# Side-chain replacements in a nanobody against lipoprotein MIP_01412

The site on MIP_01412, a putative lipoprotein from Mycobacteriaceae, posed a problem of mixed chemistry. Its strands and adjoining loops displayed methionine, valine and tryptophan among acidic, basic and amide side chains. A binder had to cover the nonpolar surface while leaving the polar groups either a partner or access to water.

Target sequence: MRNRTVAAGAVLTAALLGACTSHPPTHISSTASVTVNGHDRTFHIVKCGQVQWTRMIDIGSEFSGAKVVVDENAQPATTQSVRIRNVGGFSGMYSQGGDGNADMSMTGDKFTVSGTANGYQTDKPSEPAAATFKIVVTC

Starting nanobody sequence: QVQLQESGGGLVQPGGSLRLSCAASGSIDGDNIVGWYRQAPGKQREPVAISPSDGITHYAEPVKGRFTISRDNAQNKVYLQMNSLKPEDTAVYYCWLFLWDTFKTSWGQGTQVTVSS

Predicted complex (target, then binder):
Amino acid sequence: MRNRTVAAGAVLTAALLGACTSHPPTHISSTASVTVNGHDRTFHIVKCGQVQWTRMIDIGSEFSGAKVVVDENAQPATTQSVRIRNVGGFSGMYSQGGDGNADMSMTGDKFTVSGTANGYQTDKPSEPAAATFKIVVTC
Amino acid sequence: QVQLQESGGGLVQPGGSLRLSCAASGSIDGDNIVGWYRQAPGKQREPVAISPSDGITHYAEPVKGRFTISRDNAQNKVYLQMNSLKPEDTAVYYCWLFLWDTFKTSWGQGTQVTVSS
Repeated sequence: MRNRTVAAGAVLTAALLGACTSHPPTHISSTASVTVNGHDRTFHIVKCGQVQWTRMIDIGSEFSGAKVVVDENAQPATTQSVRIRNVGGFSGMYSQGGDGNADMSMTGDKFTVSGTANGYQTDKPSEPAAATFKIVVTC
Repeated sequence: QVQLQESGGGLVQPGGSLRLSCAASGSIDGDNIVGWYRQAPGKQREPVAISPSDGITHYAEPVKGRFTISRDNAQNKVYLQMNSLKPEDTAVYYCWLFLWDTFKTSWGQGTQVTVSS
């Protein structure tokens, strides 16, 4: 049971079936691996949502984690942005069209995103830094 | 839940311009994504412009170079400047907001844009 989000005219009345449970975005127990400059972290809080062709993935918390936005309508699907917050001592971002890169592949609901981001070391926020990253997440 | 209300739609001739405005009932000065979607008759709603608060704006290919999304965070408004309009831009345009801190989306009611000779 729960409902919610009928985007204007977009959400179907899936209520025809069953009586429980929907969805829009579901928050399921899953894991994510975030590697920054070779430092691995595993996260057990993952939120995935989708609006039309845009996928939003939130890993971890406001204190440490990553946020990924994917354009699933592009062929191939492309990473619009990656933000890394305090992983491996690094915070920074990649945005499509900016410096860095983010190569993405997906199989079903598993996303692998890797590339480079620009930002700073968490304990030296005034000094520019770059990092490599790899994010593996199942929605 | 933040409420969104669009305005500025209307009838315009091909080659003309229109500026859509979207007023938000809550702050957009946080960590979020704002955007515009459109839905032409008989078609699926599609993204037009997606602008993260801390990233680069992305435009759908058919509107690139002609449309510009912008925002005024102090006034809680999002805009879509539409130049060089074509008949295929005819659609209902929807403002859209995603808030990372609540993981919630909001849609506006939509405003009609009609491009016709």

All structures and binding effects described here were inferred by computation, and none was measured. Residues were numbered sequentially along each chain, without an antibody numbering scheme. Each mutant was made from the best design so far, called the parent sequence, and compared with it.

## 1. F103S

Binder F103, in CDR3, lay against target K47, C48, G49, M56 and D58. Predicted binding by the F103S mutant trailed far behind that of the parent sequence. The mutant could not be placed reliably on the target. Serine probably left uncovered the broad patch of strand that the phenyl ring had spanned.

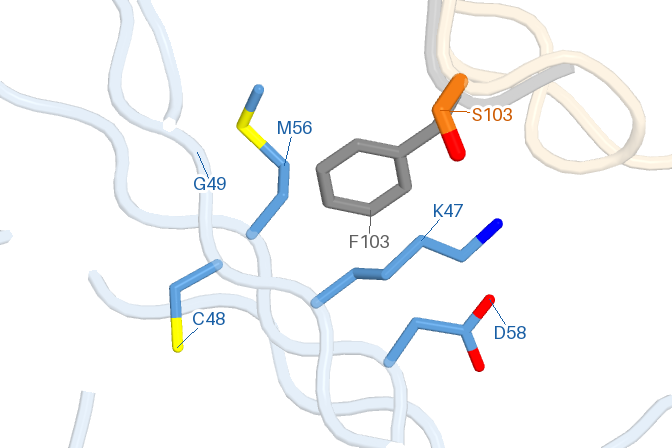
Binder F103S is overlaid on the parent pose near target K47, C48, G49, M56 and D58, with the old side chain gray, the new one orange and target residues blue. Here and below, any dashes link polar atoms that lie close in one sampled model; the text counts only contacts that most of the models share.

## 2. W100D

Binder W100, also in CDR3, rested on target M56, D58, K67 and V69. The modelled interaction made by the W100D mutant lost much of its strength against the parent sequence. No dependable pose emerged. Aspartate removed a large nonpolar face, and any attraction to target K67 may have been offset by repulsion from target D58.

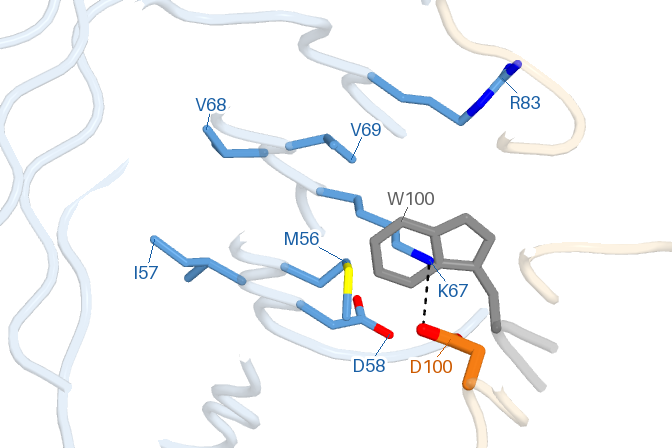
Binder W100D is shown with target M56, D58, K67 and V69.

## 3. D31Y+F103A

Binder D31, in CDR1, formed salt bridges with target K67 and R83, while binder F103 covered target K47 to G49, M56 and D58. Swapped into the parent sequence, D31Y+F103A severely impaired predicted binding. The mutant's position was uncertain. Loss of the charge, added tyrosine bulk and loss of the phenyl ring could each have contributed, although the last agreed with the F103S result.

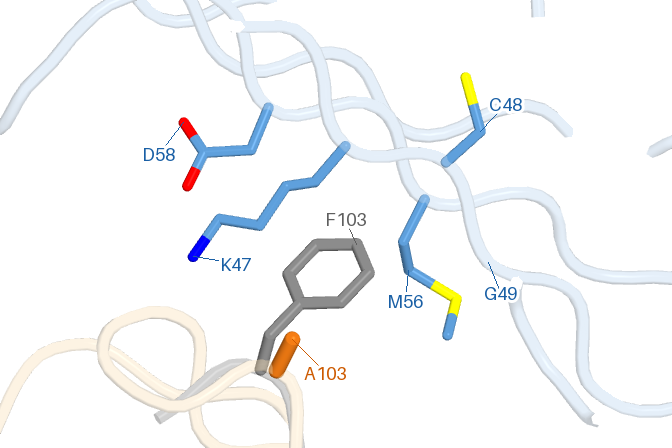
Binder F103A is overlaid on the parent pose beside target K47, C48, G49, M56 and D58.

## 4. D31G+I33T

These CDR1 replacements removed binder D31, the partner of target K67 and R83, and binder I33, which only grazed target M56 and V69. Computed binding by the D31G+I33T mutant resembled that of the parent sequence, which was retained. The nanobody adopted a different pose, in which its G31 had no persistent contact and its T33 lay against target Y120. The new arrangement may have compensated for the lost salt bridges, so the tie did not show that they were dispensable in the original pose.

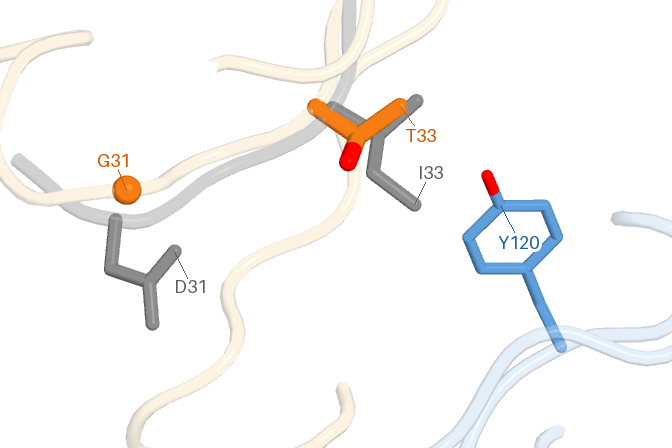
Binder D31G+I33T is shown with target Y120, with the parent overlaid on the new pose.

## 5. F98Y

Binder F98, in CDR3, touched target M56. The interaction made by the F98Y mutant was predicted to be far weaker than that of the parent sequence. No trustworthy contacts could be assigned. Tyrosine added only a hydroxyl, which suggested that the space beside the methionine was too tight or too nonpolar for it.

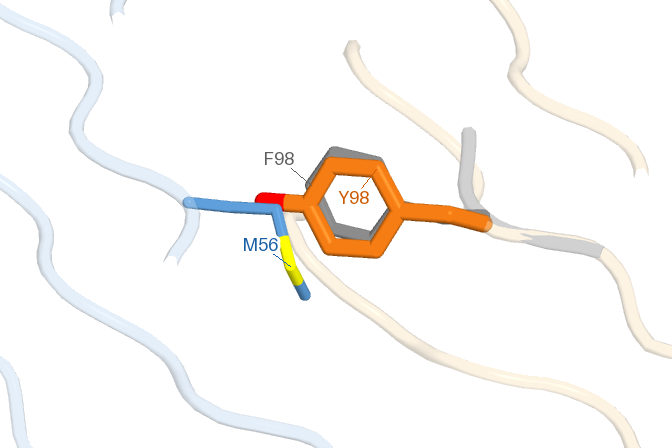
Binder F98Y is overlaid on the parent pose next to target M56.

## 6. D31W

Here binder D31, with its salt bridges to target K67 and R83, was replaced alone. In the parent sequence, D31W sharply reduced modelled binding. The complex had no well-defined arrangement. An indole could not reproduce the charge pairing, and unlike the earlier glycine it may also have crowded the interface.

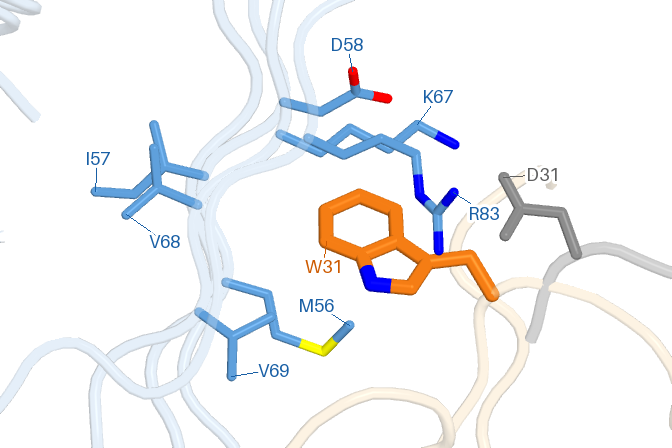
Binder D31W is shown with target residues including K67 and R83.

## 7. W100F

The indole of binder W100 spanned target M56, D58, K67 and V69. Predicted binding by the W100F mutant fell far short of that of the parent sequence. Its placement was unresolved. Aromatic character alone was apparently insufficient, perhaps because a single ring covered less of the strand surface than tryptophan's fused pair.

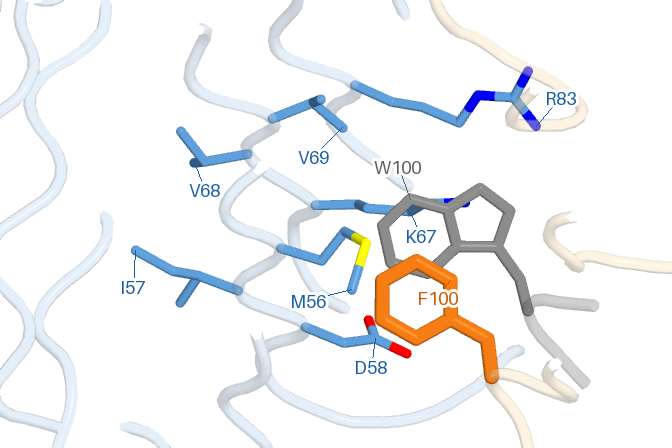
Binder W100F appears beside target M56, D58, K67 and V69.

## 8. F103Y

The ring of binder F103 sat over target G49 and its neighbors K47, C48, M56 and D58. The computed interaction made by the F103Y mutant weakened greatly relative to the parent sequence. No reliable geometry was obtained. Since the ring was preserved, the likely cost was fitting the hydroxyl, or stripping water from it without supplying a hydrogen bond.

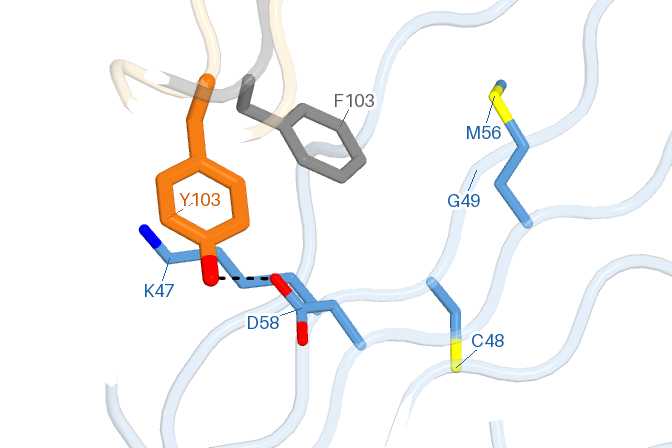
Binder F103Y is shown with target K47, C48, G49, M56 and D58.

## 9. D54W

Binder D54, in CDR2, formed a salt bridge with target R83. Introduced into the parent sequence, D54W strongly impaired predicted binding. The mutant settled into no convincing pose. The replacement both removed a negative charge and put a bulky ring into a short loop, and the two effects could not be separated.

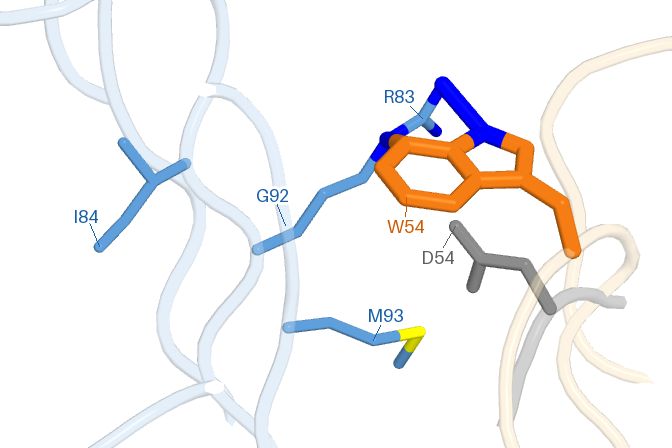
Binder D54W is shown with target R83, I84, G92 and M93.

## 10. W100E

Binder W100 contacted both the nonpolar M56 and V69 and the charged D58 and K67 of the target. Modelled binding by the W100E mutant lagged far behind that of the parent sequence. Its contacts remained undetermined. Glutamate reached farther than aspartate but presumably shared its drawbacks, offering little flat surface and bringing a negative charge near target D58.

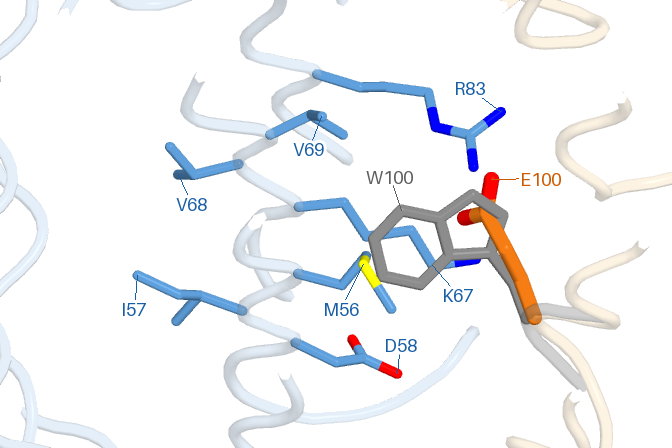
Binder W100E is overlaid on the parent pose near target M56, D58, K67 and V69.

## 11. I56T+H58R

In CDR2, binder I56 leaned on target S95 and G97. Binder H58 touched target Q80 and Q96, hydrogen bonding to the Q80 backbone and to Q96. The predicted interaction made by the I56T+H58R mutant gained strength over the parent sequence, and this mutant became the new parent.

The pose shifted. Binder T56 stayed against target S95, made a backbone hydrogen bond to target Q80 and bonded to the backbone of target Q96. Binder R58 formed a salt bridge with target D71 while still touching target Q80 and hydrogen bonding to target Q96. Elsewhere, binder I50, P52 and W100 gained contacts with target T54, Q80 and I57, respectively, and binder Y37 lost its contact with target V51 and its hydrogen bond to target T54. A small polar residue and a long cation plausibly suited this amide-rich, acid-bearing region, but neither replacement could be credited alone.

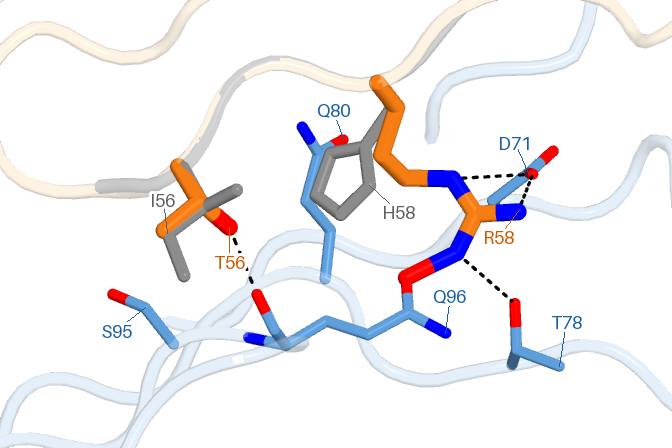
Binder I56T+H58R is shown with target D71, Q80, S95 and Q96, with the parent overlaid on the new pose.

## 12. T57I+W100Y

Binder T57 had no lasting target contact, whereas binder W100 now covered target M56, I57, D58, K67 and V69. Swapped into the new parent sequence, T57I+W100Y greatly diminished computed binding. No pose could be assigned with confidence. The earlier replacements of W100 made the smaller ring the likelier cause, though an effect of T57I on CDR2 was not excluded.

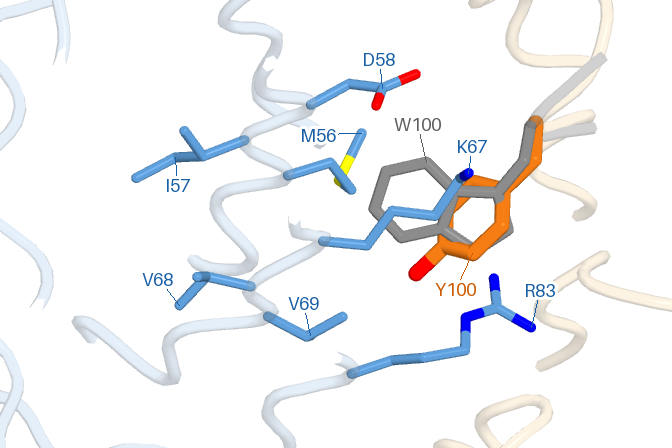
Binder W100Y is overlaid on the parent pose beside target M56, I57, D58, K67 and V69.

## 13. T56E+F103H

Binder T56 hydrogen bonded with target Q80 and Q96 and touched target S95, and binder F103 lay on target K47, C48, G49 and D58. Predicted binding by the T56E+F103H mutant was far below that of the parent sequence.

In a shifted pose, binder E56 touched target S95 without the hydrogen bonds, and binder H103 reached only target K47 and C48. Binder Y37 regained target V51, but binder W100 lost target I57. Either the missing hydrogen bonds or the reduced coverage by the smaller, more polar ring could have explained the decline.

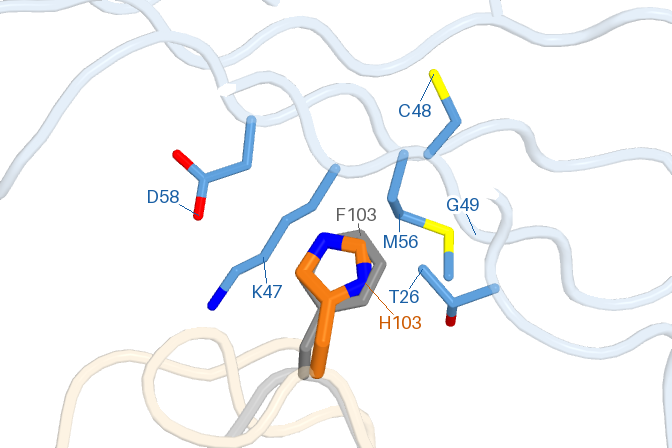
Binder F103H is shown with target K47, C48, G49, M56 and D58.

## 14. W100F

This replacement recurred with T56 and R58 in the binder, whose W100 now touched target I57 as well as M56, D58, K67 and V69. The modelled interaction made by the W100F mutant lost a great deal of strength against the parent sequence.

Binder F100 kept those partners except target I57, and the pose shifted. Binder T56 lost its backbone hydrogen bond to target Q80, and binder R58 lost its bond to target Q96, although binder D31 gained a contact with target K67 and a salt bridge with target R85. The full indole may therefore have helped seat the whole nanobody, in addition to covering its own patch.

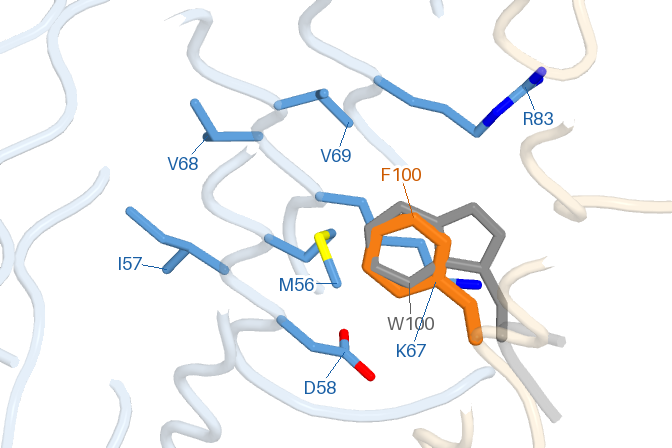
Binder W100F is shown with target M56, I57, D58, K67 and V69.

## 15. G55V

Binder G55, in CDR2, only brushed target S95. Placed in the parent sequence, G55V boosted predicted binding and was carried forward.

Binder V55 still made only marginal contact with target S95, but the pose shifted. Binder D31 and Y37 gained contacts with target R83 and V51, respectively, and binder R45 made a backbone hydrogen bond to target Q52. Binder I50 left target T54, binder D54 lost its salt bridge to target R83, and binder T56 lost its backbone bond to target Q80. Valine's own contacts did not explain the gain. It may have acted by restricting the loop's shape, since it allows fewer backbone conformations than glycine.

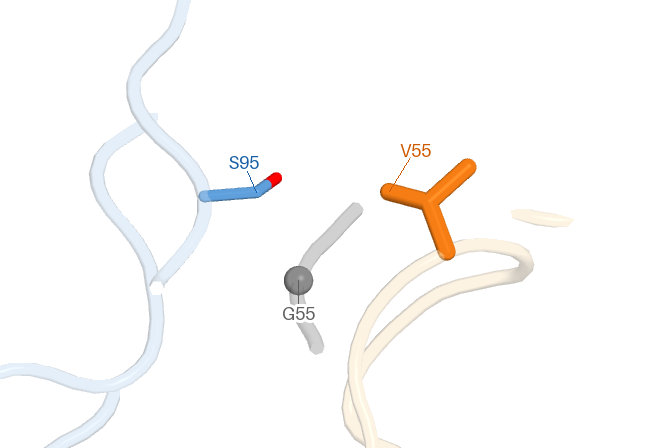
Binder G55V is shown with target S95, with the parent overlaid on the new pose.

## 16. D54G+V55G

Binder D54 now had no stable target partner, and binder V55 skimmed target S95. Computed binding by the D54G+V55G mutant trailed that of the parent sequence. Binder G54 made a backbone hydrogen bond to target S95, but binder P52 and A60 lost their contacts with target V69 and W53, respectively. Adjacent glycines probably loosened CDR2. That reading agreed with the G55V result, although the share due to D54G was unknown.

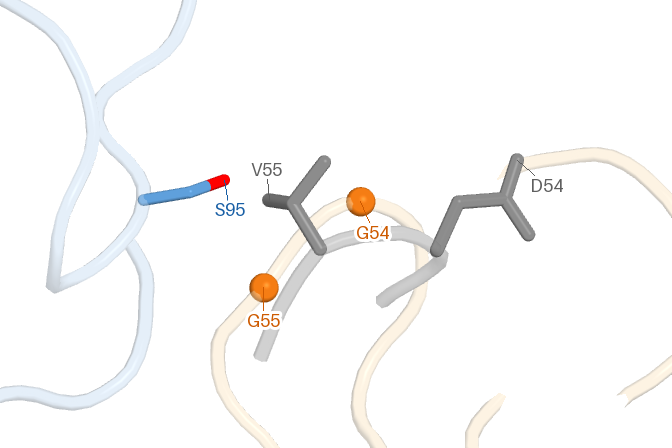
Binder D54G+V55G is shown with target S95, with the parent overlaid on the new pose.

## 17. Y59W

Binder Y59, in CDR2, made only glancing contact with target W53. The interaction made by the Y59W mutant was predicted to lose much of the strength of the parent sequence. Binder W59 held no consistent target contact. Binder P52 exchanged target V69 and Q80 for S81, and binder R58 lost its packing against target D71, while binder T56 and T105 gained contacts with target S95 and V51, respectively. The harm seemed indirect, perhaps because the larger ring displaced neighboring binder residues.

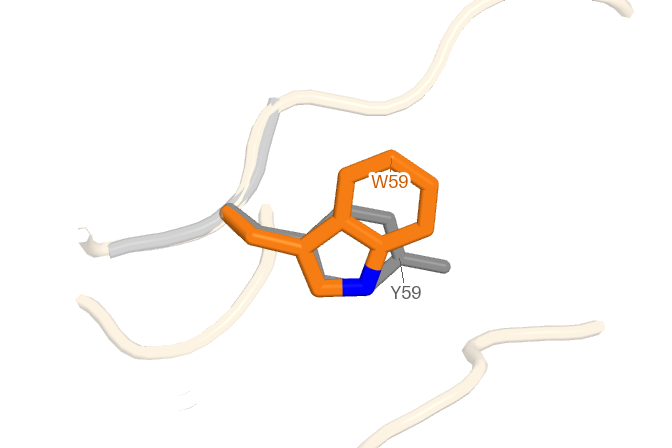
Binder Y59W is shown with the parent overlaid on the new pose and no target residue near enough to draw.

## What the target favored

The best design carried G55V+I56T+H58R. It was predicted to bind far better than the starting nanobody, and its interface was modelled with confidence.

Final sequence: QVQLQESGGGLVQPGGSLRLSCAASGSIDGDNIVGWYRQAPGKQREPVAISPSDVTTRYAEPVKGRFTISRDNAQNKVYLQMNSLKPEDTAVYYCWLFLWDTFKTSWGQGTQVTVSS

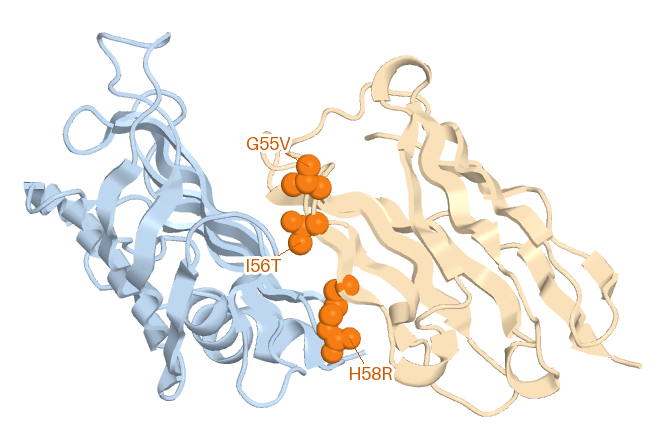
The whole final complex is shown with the target pale blue, the binder pale orange and the side chains of G55V+I56T+H58R as orange spheres.

The predictions favored an aromatic CDR3 centered on target M56, with phenylalanine at binder positions 98 and 103 and tryptophan at 100. Every mutant that altered these rings fared far worse, even when it added only a hydroxyl. Beside this core, binder Y37, R45, P47, A60, W96 and W107 engaged target V51 to W53, though none of them was varied.

Around the core, the favored design paired opposite charges, binder D31 with target R83 and binder R58 with target D71. In CDR2, the predictions preferred valine to glycine at position 55, and threonine at 56 together with arginine at 58. They argued against smaller or more polar residues at binder positions 100 and 103, tyrosine at 98, tryptophan at 31, 54 or 59, and paired glycines at 54 and 55. Even positions that hardly met the target mattered, probably because they set how the contacting residues were presented.